# Side-chain replacements in a minibinder against chloroplastic thioredoxin-like 4

The binder covers a surface of thioredoxin-like 4, a chloroplast protein from rosids, that is formed largely by loops and the start of a helix. This surface is polar and carries both basic and acidic side chains. All structures and outcomes described here are computed predictions, and none comes from an assay.

Target sequence: MSIAQKSCMVQRGRANCLGETELYDENEDLCPVECVTEFKTDDELRKVLDKAKETNTLVVVDFYRPSCGSCKYIEQGFSKLCKQSGDQEAPVIFLKHNVIDEYDEQSEVAERLRIKSVPLFHFYKNGVLLEAFATRDKERIDASIHKYTNSESSSTLD

Starting binder, 94 residues: QDIQARIRRAGPNMSRREFQEIQREFYRQMGPLERQIQALKANEGNWSAGDARRYAQLKEQYYALEDQLHDFEVNFYLQQKRLAKEARGERHHQ

In silico complex, binder last:
Amino acid sequence: MSIAQKSCMVQRGRANCLGETELYDENEDLCPVECVTEFKTDDELRKVLDKAKETNTLVVVDFYRPSCGSCKYIEQGFSKLCKQSGDQEAPVIFLKHNVIDEYDEQSEVAERLRIKSVPLFHFYKNGVLLEAFATRDKERIDASIHKYTNSESSSTLD
Amino acid sequence: QDIQARIRRAGPNMSRREFQEIQREFYRQMGPLERQIQALKANEGNWSAGDARRYAQLKEQYYALEDQLHDFEVNFYLQQKRLAKEARGERHHQ
């Protein structure tokens, strides 16, 4: 991967490679990099959680359904948080999961986790689910991200 | 407030229309809270201690409504699955 591709991936989330305008560049300007990574299977989620453990990385998951208006609304805010997280000292992995599989049935992940209504956000650290809630407010998500990535967050809440 | 009483009165076989009407009522109650939160946030650098307390109280109320709405949606999902199962079981139960 070229230096330009690395920069695009590091600046994830800002890499709006809408691409109709490309300058020279399948480089930064044309990179179709999504900051929020989609997964489809339990095995994929487990691999991300296991890898996140190695670096004490918070994992945040947006569970969604394509036909859900509230999911679509918060998706933009979630993506913005992902793009902004590149400036933070503590790493955060942002995932999304469609709770409806290719057969229009509940996904294996949603069935195992007993997810019944979306949007729903999960916060994992060291393989442990720390918090879950539904929200349309990206600030609620951001507050939980800060809570779980900042060992001093409790001292700043006053 | 009245939302929880309305949910109880609708009972275990709520129609999709009534479900949607209650969803809209949640959003109608959440909207004014969101506006007040945004107004305070716009002046965040100049908050009094009273403003900080009011902001926290508004956030708490807003998130409580989000949680109630989520629980309501989950319960409707479970109702829909129960009714679908009963419809299949009625045909094969005898």

The binder's third helix supplies most of the starting interface, with some help from its second. Each candidate makes one replacement in the running best, initially the starting binder, and is compared with it.

## Y63->Q

Against the target, Y63->Q makes for a far worse predicted binder. In the binder's third helix, Y63 hydrogen-bonds to target D137 and rests against both D137 and R140. With glutamine, the binder can no longer be placed reliably. Glutamine can form hydrogen bonds, but probably lacks the reach and flat surface needed here.

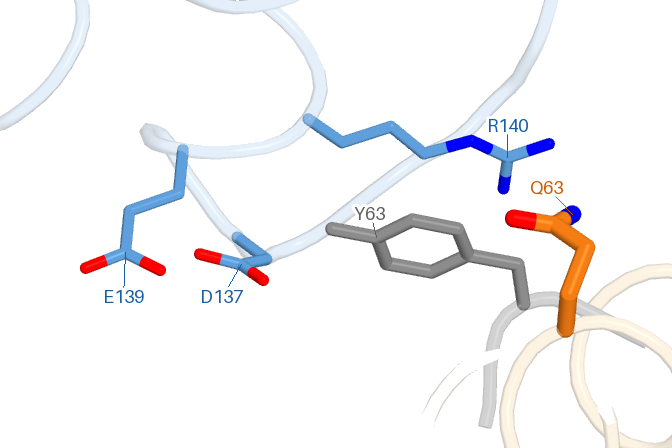
Y63->Q laid onto the earlier design's pose near target D137, E139 and R140, with the old side chain gray, the new one orange and target residues blue. Only one of the repeated predictions is pictured each time, with dashes for its possible hydrogen bonds; some don't hold up in repeat predictions, and the text doesn't count them.

## D67->Y

Relative to the running best, D67->Y makes the predicted interaction much weaker. One helical turn beyond Y63, binder D67 forms a salt bridge with target R140. Tyrosine removes the charge and adds bulk, either of which could explain why the variant has no dependable binding position.

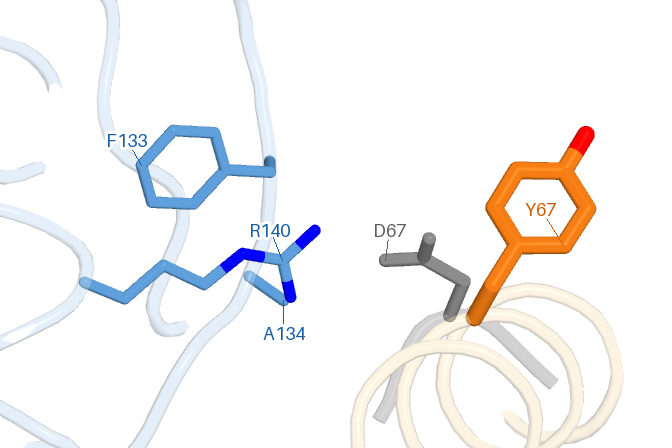
D67->Y laid onto the earlier design's pose, with target F133, A134 and R140.

## D71->A

For D71->A, the computed verdict is an improved binder. Neither aspartate nor alanine at this third-helix position keeps a steady contact with the target, so the contacts do not explain the gain. Alanine's greater tendency to form helix is one possible reason. The running best now carries A71.

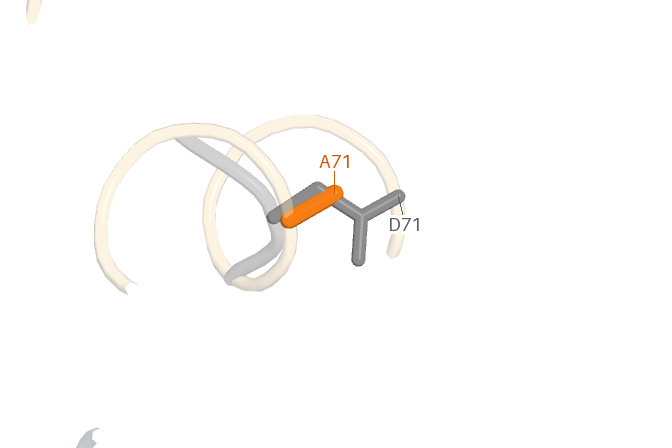
D71->A, with no target residue close enough to be drawn.

## H70->N

H70->N is predicted to give a far worse binder. Binder H70, also in the third helix, lies against target S117, L120 and A134, and the asparagine variant's placement is uncertain. Asparagine retains polarity but is smaller, which suggests that the histidine ring is needed to fill this partly nonpolar patch.

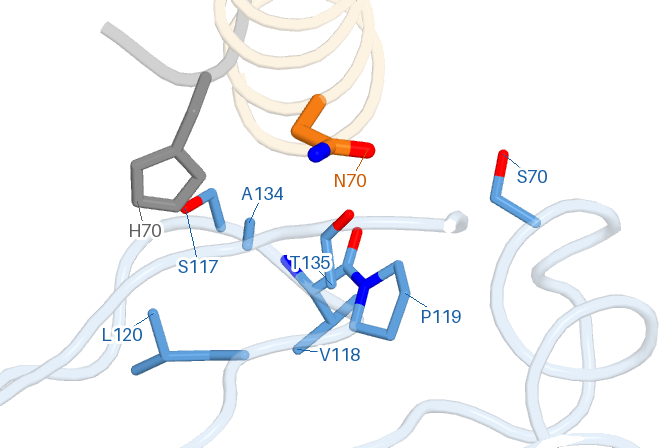
H70->N amid target S70, S117, V118, P119, L120, A134 and T135.

## Y63->M

With Y63->M, the modelled interaction becomes much weaker. In the running best, binder Y63 keeps its contacts with target D137 and R140 and also hydrogen-bonds to the R140 backbone. Methionine yields no trustworthy arrangement of the complex. It offers nonpolar bulk but cannot donate a side-chain hydrogen bond, so bulk alone appears insufficient.

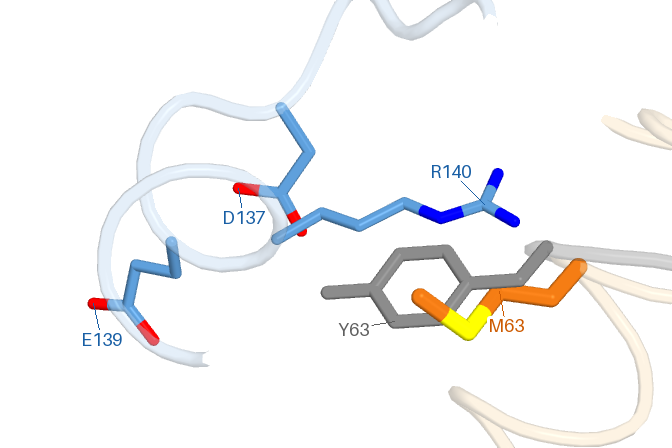
Y63->M laid onto the earlier design's pose, with target D137, E139 and R140.

## Y63->P

The predicted verdict on Y63->P is a severely impaired binder. Proline gives up the tyrosine's ring packing and hydrogen bonds at target D137 and R140, and no binding position is reliable. It may also distort the binder's helix, although the glutamine and methionine results suggest that losing tyrosine is damaging enough.

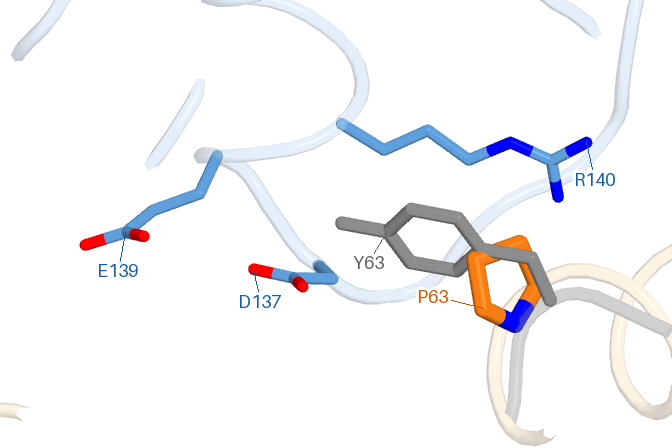
Y63->P laid onto the earlier design's pose, with target D137, E139 and R140.

## Y27->A

Against the target, Y27->A makes for a better predicted binder. Binder Y27, in the second helix, leans on target R136, whereas alanine makes no lasting contact. The lost contact does not explain the improvement, but it does suggest that a residue can touch the target without helping. A27 joins A71 in the running best.

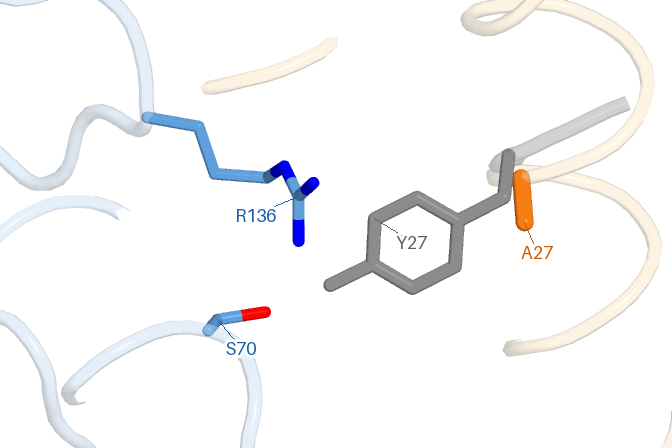
Y27->A, with target S70 and R136.

## L78->E

Relative to the running best, L78->E makes the computed interaction stronger. Toward the far end of the binder's third helix, leucine only grazes target K116, and the same is true of glutamate. No salt bridge appears in this candidate, so any benefit may come from longer-range attraction to the lysine. E78 is carried forward.

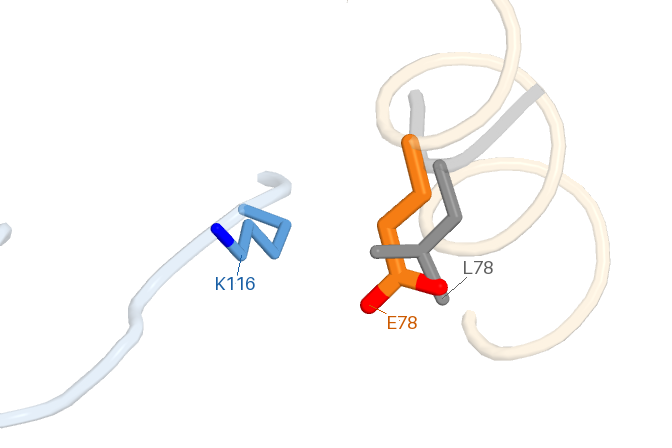
L78->E beside target K116.

## E66->S

For E66->S, the prediction is a badly impaired binder. From the third helix, binder E66 packs against and hydrogen-bonds to target T135, bonds to the R136 backbone, and forms a salt bridge with R140. Serine is short and neutral, and presumably cannot sustain this network. The variant has no well-defined place on the target.

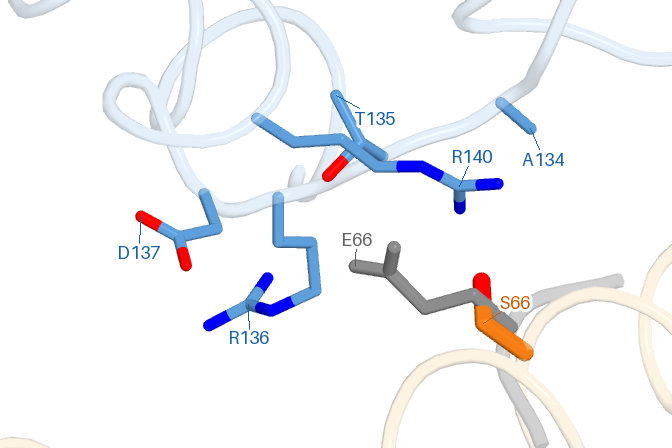
E66->S laid onto the earlier design's pose, with target A134, T135, R136, D137 and R140.

## E73->R

E73->R leaves the binder about unchanged in predicted strength. Binder E73, in the third helix, hydrogen-bonds to target S117, which arginine merely brushes. Meanwhile, binder E78 settles against target K116 and forms a salt bridge, perhaps offsetting the loss. The running best keeps E73.

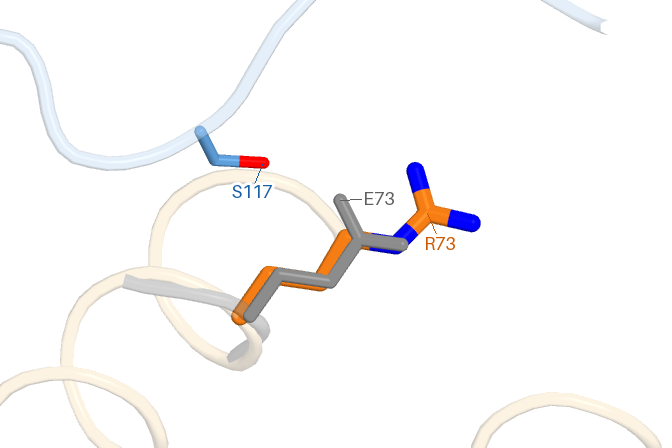
E73->R beside target S117.

## Y63->F

Y63->F makes the predicted interaction much weaker. Binder Y63 again starts with a hydrogen bond to target D137 and packing against D137 and R140, while the phenylalanine variant cannot be positioned with confidence. Because phenylalanine keeps the ring and lacks only the hydroxyl, this comparison points to the hydroxyl's hydrogen bonding as a key requirement.

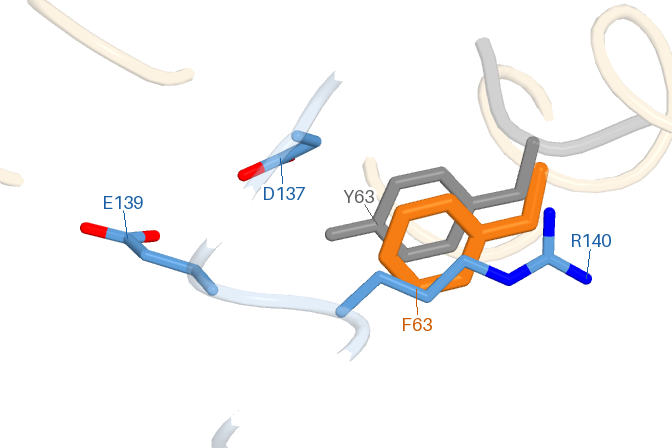
Y63->F, with target D137, E139 and R140.

## E73->S

The computed verdict on E73->S is an impaired binder. Like arginine, serine loses the hydrogen bond to target S117 and hardly reaches that residue. New salt bridges join binder E34 to target R136 and binder E78 to target K116, yet they do not rescue the candidate. Since arginine is tolerated, the lost hydrogen bond is unlikely to be the whole explanation. Serine's short side chain or lower helix propensity may contribute.

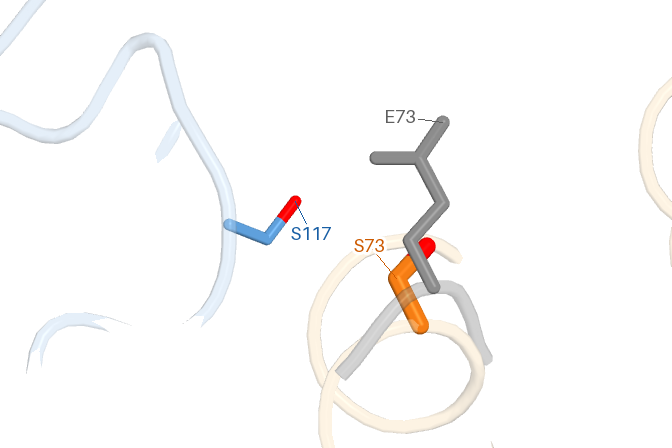
E73->S beside target S117.

## K81->E

Against the target, K81->E makes for a better binder in the prediction. Binder K81, farther along the third helix, holds a positive charge close to target K116. Glutamate instead lies against that lysine and forms a salt bridge, and binder E78 now packs against it too. Turning repulsion into attraction is the likely source of the gain. E81 enters the running best.

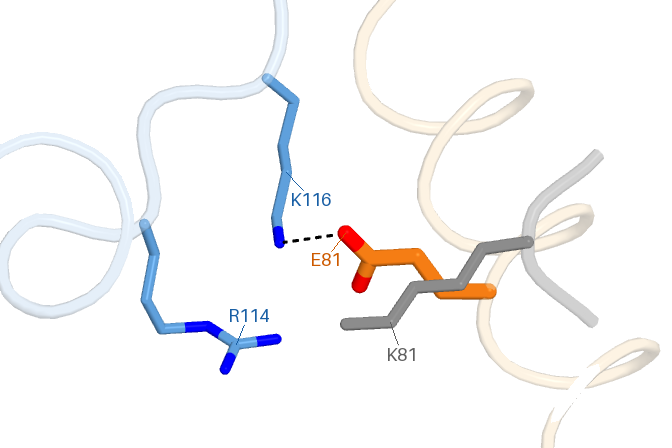
K81->E, with target R114 and K116.

## E34->A

Relative to the running best, E34->A makes the predicted interaction neither clearly stronger nor weaker. Binder E34, in the second helix, only skims target Y73 and R136, and alanine has no steady contact. These marginal contacts seem to contribute little. The running best retains E34.

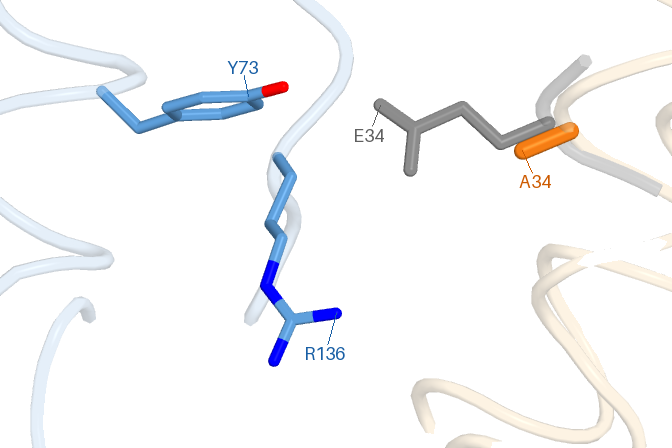
E34->A, with target Y73 and R136.

## E66->D

For E66->D, the modelled verdict is a greatly impaired binder. Binder E66 ties together target T135, the R136 backbone and R140, but with aspartate the complex has no reliable arrangement. The charge is conserved and the side chain is just one methylene shorter. Together with the serine result, this suggests that the site needs glutamate's reach, and that charge alone does not suffice.

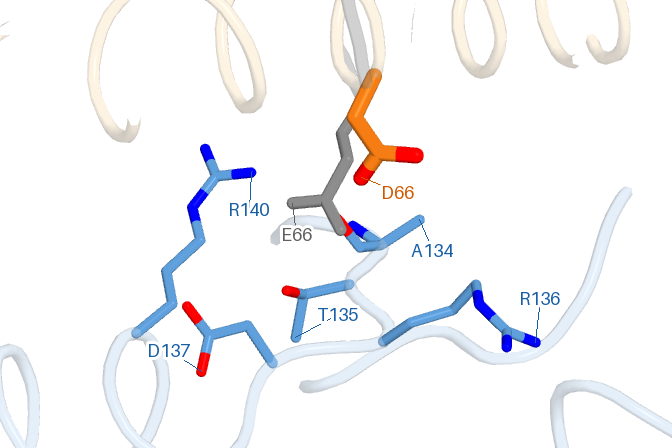
E66->D laid onto the earlier design's pose, with target A134, T135, R136, D137 and R140.

## The design with Y27->A, D71->A, L78->E and K81->E

The best design overall combines these four replacements. It is predicted to bind far better than the starting binder, and its interface is modelled with confidence.

Final binder: QDIQARIRRAGPNMSRREFQEIQREFARQMGPLERQIQALKANEGNWSAGDARRYAQLKEQYYALEDQLHAFEVNFYEQQERLAKEARGERHHQ

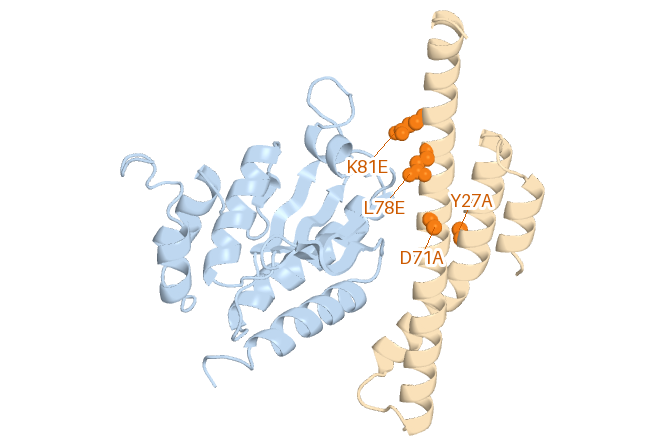
The whole final complex, with the target pale blue, the binder pale orange and side chains that differ from the start shown as orange spheres.

## What this target wants from a binder

The predictions favor an interface carried by binder positions 63, 66, 67 and 70. They favor tyrosine at 63, with its hydroxyl available to target D137, and a full-length glutamate at 66 to reach T135, the R136 backbone and R140. Aspartate at 67 pairs with R140, and histidine at 70 covers S117, L120 and A134. Every replacement tried at these positions is strongly disfavored, even the conservative Y63->F and E66->D, although 67 and 70 each have only one alternative for comparison.

Around this center, the predictions favor complementary charge. Near target K116, glutamates at binder positions 78 and 81 are preferred to leucine and lysine, while binder V74 and Y77 supply packing. At the other end, binder K41, Y55 and K59 engage target E139, and K59 also pairs with D137, though none of these is tested by replacement.

Elsewhere there is more freedom. Alanine is favored at binder positions 27 and 71 and tolerated at 34, and position 73 accepts glutamate or arginine. The predictions argue against serine at 73, a lysine facing target K116 and, above all, changes to the length or hydrogen-bonding groups of the central side chains.